Side-chain replacements in a nanobody directed against glyoxalase

The site on glyoxalase posed a problem of mixed chemistry. Formed largely from strands and their adjoining loops, it placed aromatic rings and prolines beside acidic, basic and amide side chains. A binder at such a surface must cover nonpolar atoms while leaving polar groups with either water or a new partner.

The glyoxalase target had the sequence: MSTDGIQGFCVETRNYGATAAFWRSFGFRAVLETDHGSGQWQHPAGGPYVFIVERHDGDPRTYPVLGVPDAAAFSPAREPDFAQPFTPQHWGVTQAFVRDPDGRYVSLEAPLPEGAGAGHGGHGGPSGASAHQGSGHHA

The starting binder, a nanobody (VHH), had the sequence: QLQLVESGGGLVQAGGSLRLSCTASGSTDTMGWFRQGPGKEREFVAVIFGSEGKTYYVDSVKGRFTISRDNAKNTLYLQMNSLKSEDTAVYYCAATKLPRTPDQYWGKGTRVTVSS

Structure prediction before any mutation:
């Protein structure tokens, strides 16, 4: 068993506000925004989310996020080219990056096992786009 | 380009302790330790996030290893206690400047050998 399909896309940008306005103009609405230039956007009609993140180094990229039911049991048909092994993240997932044959990034996100060292604020909001970070509430 | 330099590896007897260090050439958001044992894939060991200080550990090291950082020195530490032979590996320092993105930086590694 390998993936649960595309859960969303990460969209890098040099200007969060402008990119957020672009996605809003196509009917997307923010379900989570940070105070440092990122946010998860969903369309009311359903479908995969868009996670917008401000990044100033190099050209902005876009990559899909695949759901993985269980990182420890992850067994794809072909051994992937990992750019980053599964690594816990503060928003309640463990995340890996792989490269496709043309070097494009694909993000893999699996849930963290309950009790796996997460200390602050717990998890909130939708899977893979955990809630708030920072002062007493960060994820 | 961010540079990471590990130190502190060596030979230690089972049950002993060792402290690893990693100095970063610039500011980072998230820093962590990974390890690669003989014939194995590189695996996550511990991570510490920026100024909030939140940490996560792989289950096999919980209670034995402690990750910490000194932001004034741009230095990451891993205190390893109660070492076991299965902890033998090359330990790699890793850092990101921006969470959620694939931009991860790696050191060259420092070898830890635990003899029984």
């Amino acid at each position: 068993m390998s993936t649960d399909g595309i859960q969303g896309f990460c969209v890098e940008t040099r200007n969060y506000g402008a990119t957020a306005a672009f996605w809003r103009s196509f009917g997307f609405r923010a379900v989570l925004e940070t105070d440092h230039g990122s946010g998860q956007w969903q369309h009311p009609a359903g479908g995969p989310y868009v996670f917008i993140v401000e990044r100033h180094d190099g050209d902005p990229r876009t990559y899909p996020v695949l759901g993985v039911p269980d990182a420890a049991a992850f067994s794809p048909a072909r051994e992937p080219d990992f750019a980053q092994p599964f690594t816990p993240q503060h928003w309640g997932v463990t995340q890996a990056f792989v490269r496709d044959p043309d070097g494009r990034y694909v993000s893999l996100e699996a849930p963290l096992p309950e009790g796996a060292g997460a200390g602050h604020g717990g998890h909130g909001g939708p899977s893979g786009a955990s809630a708030h970070q920072g002062s007493g509430h960060h994820a | 380009q961010l540079q990471l330099v590990e130190s502190g590896g060596g030979l230690v007897q089972a049950g002993g302790s060792l402290r690893l260090s990693c100095t970063a050439s610039g500011s980072t958001d998230t820093m962590g330790w990974f390890r690669q044992g003989p014939g194995k894939e590189r695996e996550f060991v511990a991570v510490i996030f920026g100024s909030e200080g939140k940490t996560y550990y792989v289950d096999s090291v919980k209670g034995r290893f402690t990750i910490s950082r000194d932001n004034a020195k741009n230095t990451l530490y891993l205190q390893m206690n109660s070492l076991k032979s299965e902890d033998t590996a090359v330990y790699y320092c890793a850092a990101t400047k921006l969470p959620r993105t694939p931009d991860q930086y790696w050191g060259k590694g420092t070898r830890v050998t635990v003899s029984s």

All structures and binding effects described here came from computation rather than experiment. Residues were numbered sequentially along each chain, without an antibody numbering scheme. Each mutant carried one replacement in the binder and was compared with its parent, the best design up to that point.

Pro102Lys was predicted to be strongly unfavorable for binding glyoxalase. The proline had rested against target Arg61, Tyr63, Phe97 and Tyr105, whereas the lysine mutant could not be placed reliably. A compact, rigid ring probably suited this aromatic patch better than a flexible cation beside an arginine.

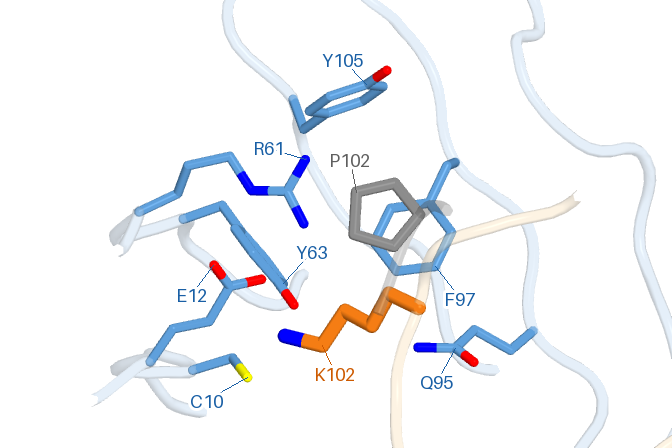
Pro102Lys overlaid on the parent's pose, with the old side chain in gray, the new one in orange, and target residues including Arg61, Tyr63, Phe97 and Tyr105 in blue. Each close-up shows one of several predicted models, with close polar atoms joined by dashes; a bond that most other predictions lack is treated as absent in the text.

With Tyr56Thr, modelled binding came out about equal to that of the parent, which was retained. Tyrosine had covered target Pro88, Leu112, Gly117 and Ala118. Threonine kept only Pro88, and in the shifted complex binder Phe44 left target Thr87. The longer reach of the ring thus appeared dispensable.

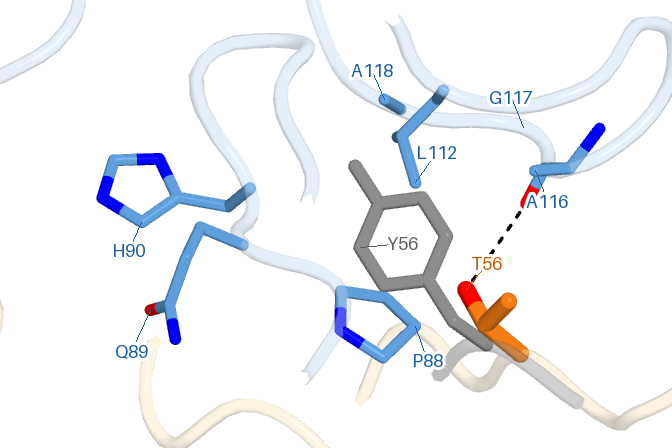
Tyr56Thr beside target Pro88, Leu112, Gly117 and Ala118.

The binding prediction for Thr101Arg was a large loss. Threonine had only grazed target Glu12, Val53, Arg61, Tyr63 and Phe97, and no dependable complex emerged with arginine. The space may have been too confined for a long, charged side chain, despite the nearby glutamate.

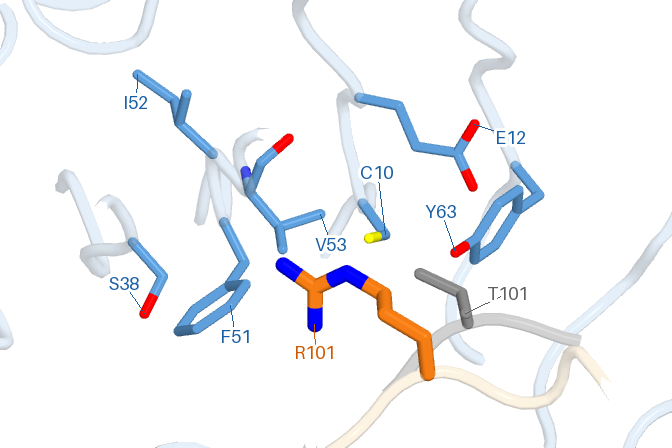
Thr101Arg overlaid on the parent's pose, near target Glu12, Phe51, Val53 and Tyr63.

Upon Thr55Ile, the complex was expected to form about as readily as before. Threonine brushed target Gly117, and isoleucine brushed both Gly117 and Ala118. Added hydrophobic surface apparently found little to cover at this edge, and the replacement was not kept.

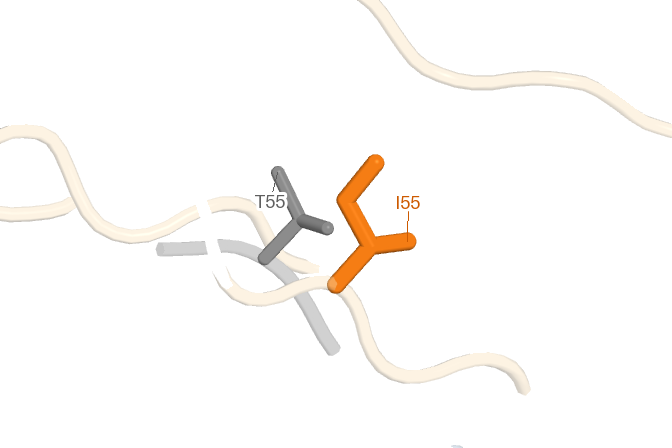
Thr55Ile, with no target residue near enough to be drawn.

Arg100Trp had essentially no computed effect on binding. Arginine had lain against target Phe51 and Trp91, its backbone hydrogen bonded to target Tyr63 and Gln95. Tryptophan kept all but the Gln95 bond, spread onto target Val53, Gly124, Gly125 and Pro126, and hydrogen bonded to the Gly124 backbone. The larger footprint brought no evident advantage, and arginine stayed.

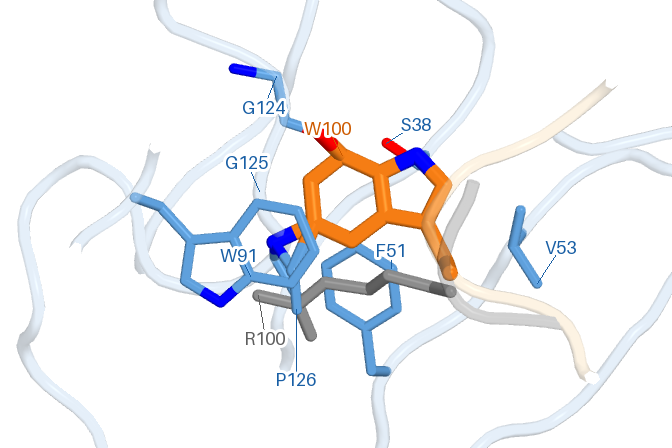
Arg100Trp among target Phe51, Val53, Trp91, Gly124, Gly125 and Pro126.

With Pro99Phe, predicted binding came out weaker than for the parent. Proline had made only glancing contact with target Trp91, and the placement of the mutant was uncertain, so contacts did not explain the loss. Because proline restricts the backbone, it may have served to shape the binder's loop.

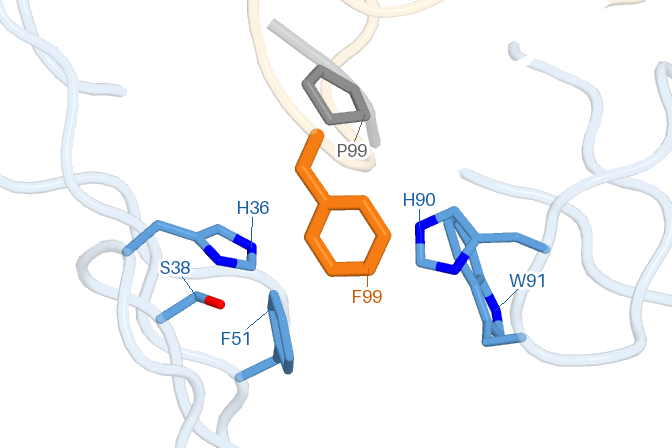
Pro99Phe near target His36, Phe51, His90 and Trp91.

For Asp103Thr, the computed result was no appreciable change, and the parent stood. Aspartate had formed salt bridges with target Arg55 and Arg61, but also lay near the like charge of target Glu12. Threonine, in an altered pose, hydrogen bonded to target Gln84 through both side chain and backbone. These bonds and the relief of repulsion plausibly offset the lost ion pairs.

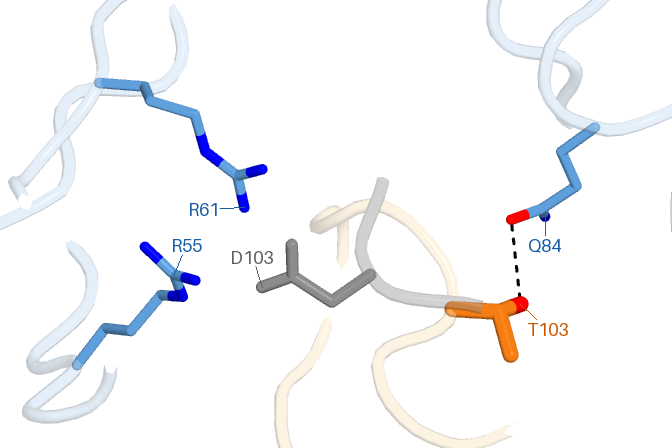
Asp103Thr with target Arg55, Arg61 and Gln84.

Upon Gln104Met, the complex was predicted to form far more readily. Glutamine had leaned on target Gln84; methionine kept that contact and also reached target Thr87, which binder Phe44 gave up. A flexible thioether costs less to remove from water than an amide, which may have suited the carbon atoms of these polar neighbors. This mutant became the parent.

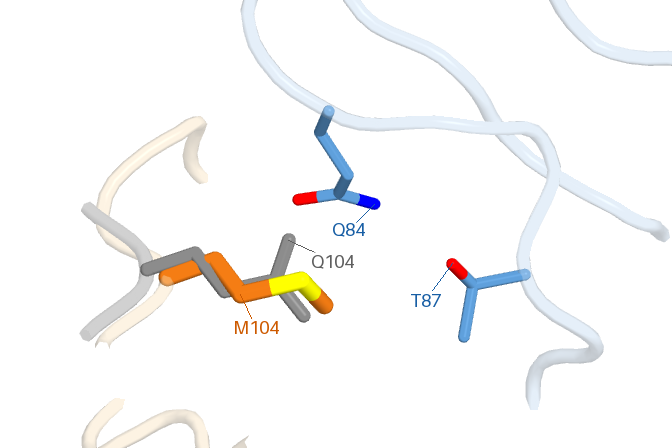
Gln104Met with target Gln84 and Thr87.

Arg100Met was strongly unfavorable in the modelled complex. Methionine still met target Phe51 and Trp91, but the backbone hydrogen bonds to target Tyr63 and Gln95 disappeared. As the binder moved, its Leu98 left target Val53 and its Met104 left target Thr87. The cost may have lain in this wider rearrangement, although no single contact could be blamed.

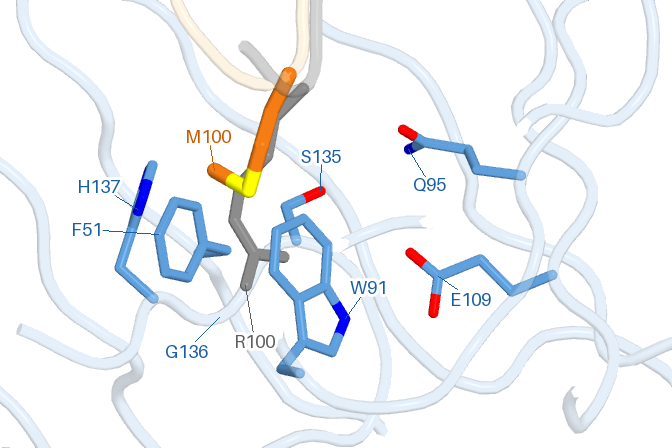
Arg100Met near target Phe51, Trp91, Gln95 and Glu109.

With Met104Asn, computed binding came out weaker than for the parent. Asparagine hydrogen bonded to target Gln84 but surrendered the packing of methionine against target Gln84 and Thr87. The pose changed, and binder Phe44 returned to Thr87. Both amides had now fared worse than methionine, suggesting that nonpolar coverage mattered more here than a hydrogen bond.

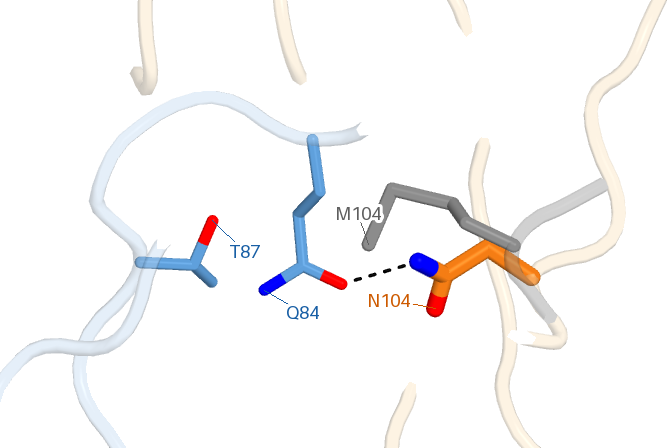
Met104Asn with target Gln84 and Thr87.

The prediction for Tyr56Gly was a large loss of binding. In this parent, tyrosine covered target Pro88 and Leu112, whereas glycine scarcely reached target Ala116. The binder also shifted, separating its Leu98 from target Val53. Since threonine had been tolerated, the position seemed to need enough side chain to meet Pro88, although added backbone flexibility could also have contributed.

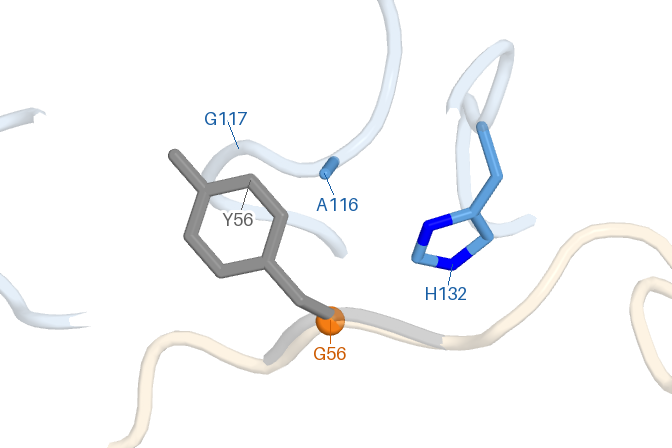
Tyr56Gly, with the parent overlaid on the mutant's pose, near target Ala116, Gly117 and His132.

Upon Arg100Phe, the modelled complex formed less readily. The ring contacted target Phe51, Val53 and Trp91, but both backbone hydrogen bonds were absent. In the displaced binder, Leu98 lost target Val53 and Arg55, and Met104 yielded target Thr87 to binder Phe44. Aromatic packing apparently did not compensate for the disturbance along the loop.

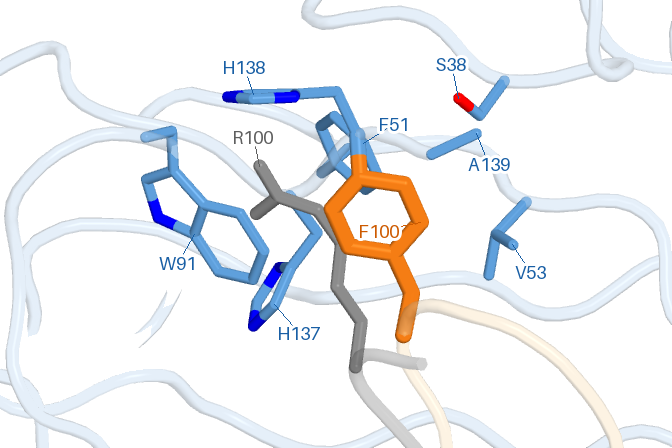
Arg100Phe among target Phe51, Val53, Trp91 and His137.

Phe49Lys was computed to be highly unfavorable. Phenylalanine had spanned target Pro88, Gln89 and His90, of which lysine retained only His90. The accompanying movement also took binder Leu98 off target Val53 and binder Met104 off target Thr87. A narrow, charged chain was probably a poor substitute for a broad nonpolar face.

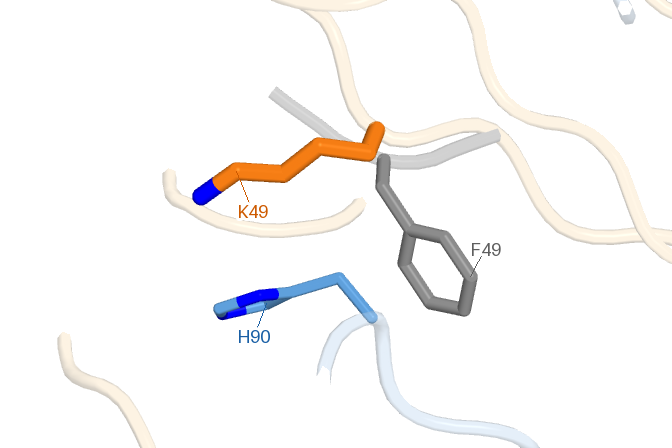
Phe49Lys, with the parent overlaid on the mutant's pose, beside target His90.

With Thr101Val, predicted binding came out stronger than for the parent. Threonine had sat loosely among target Glu12, Val53, Arg55, Arg61, Tyr63, Gln84 and Phe97. With an adjustment of the pose, valine settled against Glu12, Val53 and Arg55. Exchanging a hydroxyl for a methyl group likely improved packing without the bulk or charge of the arginine tried earlier. This mutant, which also carried Met104, became the parent.

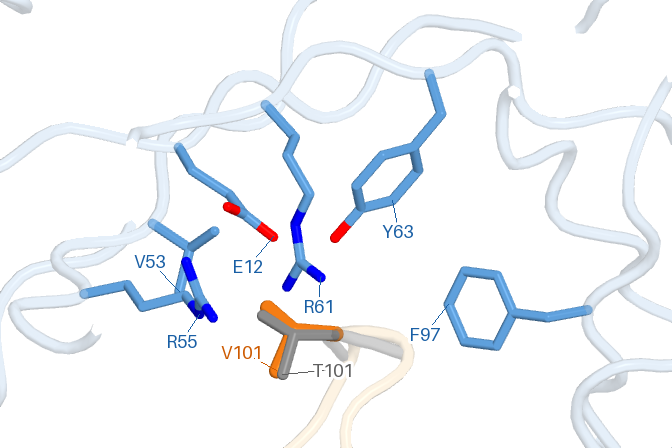
Thr101Val surrounded by target Glu12, Val53, Arg55, Arg61, Tyr63 and Phe97.

The computed outcome for Arg100Val was a loss of binding. Valine preserved the parent's contacts with target Phe51 and Trp91 and its backbone hydrogen bond to target Gln95, and it added target His137. Local contacts therefore did not account for the result, although the binder moved and its Val101 parted from target Val53.

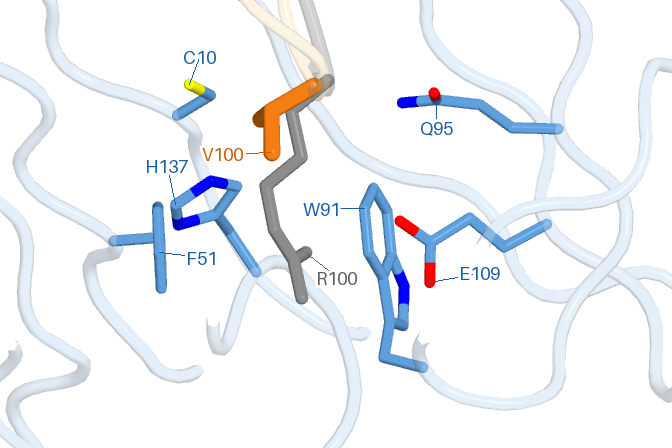
Arg100Val near target Phe51, Trp91, Gln95 and His137.

Upon Arg100Gly, the complex was predicted to form about as readily as that of the parent, which was kept. Glycine retained only the backbone bond to target Gln95. In the new pose, binder Lys97 lost its salt bridge to target Asp57, and binder Val101 lost target Glu12 and Val53. The contacts left this tolerance unexplained, and side-chain size alone could not order the results at position 100.

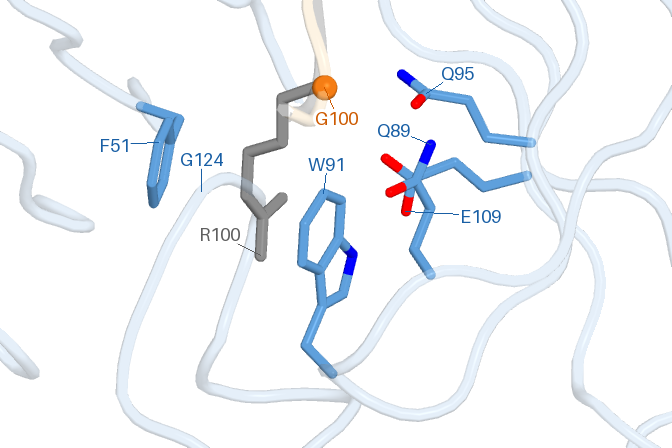
Arg100Gly near target Phe51, Gln89, Trp91 and Gln95.

Tyr56Ile had no appreciable effect on predicted binding and was not carried forward. Despite a change in pose, isoleucine covered target Pro88 and Leu112 as tyrosine had, and also reached target Ala116. Together with threonine and glycine, it suggested that contact with Pro88 mattered more than aromaticity.

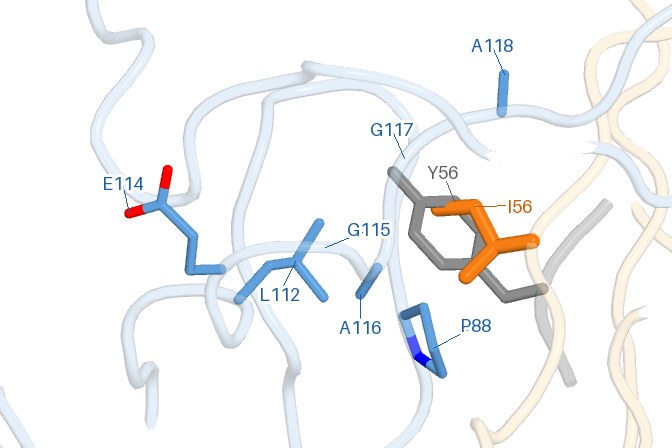
Tyr56Ile beside target Pro88, Leu112 and Ala116.

The best design of the series was Thr101Val + Gln104Met. It ranked far above the starting nanobody in predicted binding, and its interface was modelled with confidence.

Its sequence was: QLQLVESGGGLVQAGGSLRLSCTASGSTDTMGWFRQGPGKEREFVAVIFGSEGKTYYVDSVKGRFTISRDNAKNTLYLQMNSLKSEDTAVYYCAATKLPRVPDMYWGKGTRVTVSS

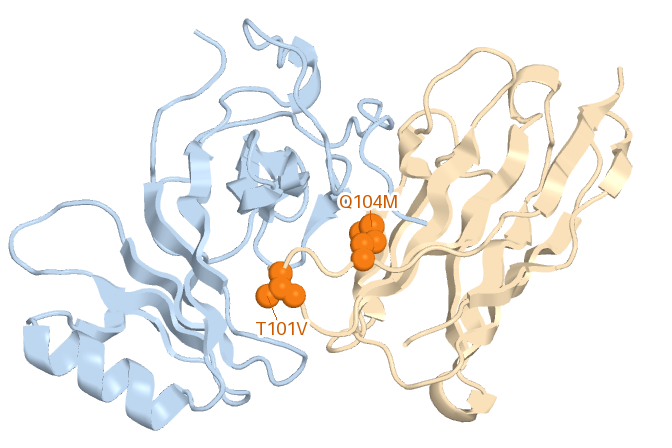
The whole final complex, with glyoxalase in pale blue, the nanobody in pale orange and the side chains of Thr101Val + Gln104Met as orange spheres.

Overall, the predictions favored nonpolar coverage of the target from Gln84 to His90. Binder Phe34, Phe44, Val47 and Trp106 contributed to it but were never varied. Among the binder positions tested, the models preferred a broad ring to lysine at 49 and methionine to an amide at 104, while 56 accepted tyrosine, threonine or isoleucine, each reaching target Pro88. Nearby, they favored a small hydrophobic residue at binder 101, joining binder Leu98 against target Val53 and Arg55, and proline at binder 102 against target Tyr63, Phe97 and Tyr105. Binder Lys97 and Asp103 supplied salt bridges, although those of Asp103 could be traded for hydrogen bonds.

The predictions argued against long cations at binder positions 49, 101 and 102, against removing the side chain at 56, and against phenylalanine in place of Pro99. At binder position 100, they supported keeping arginine beside target Phe51 and Trp91: tryptophan and glycine only matched it, while methionine, phenylalanine and valine all weakened modelled binding.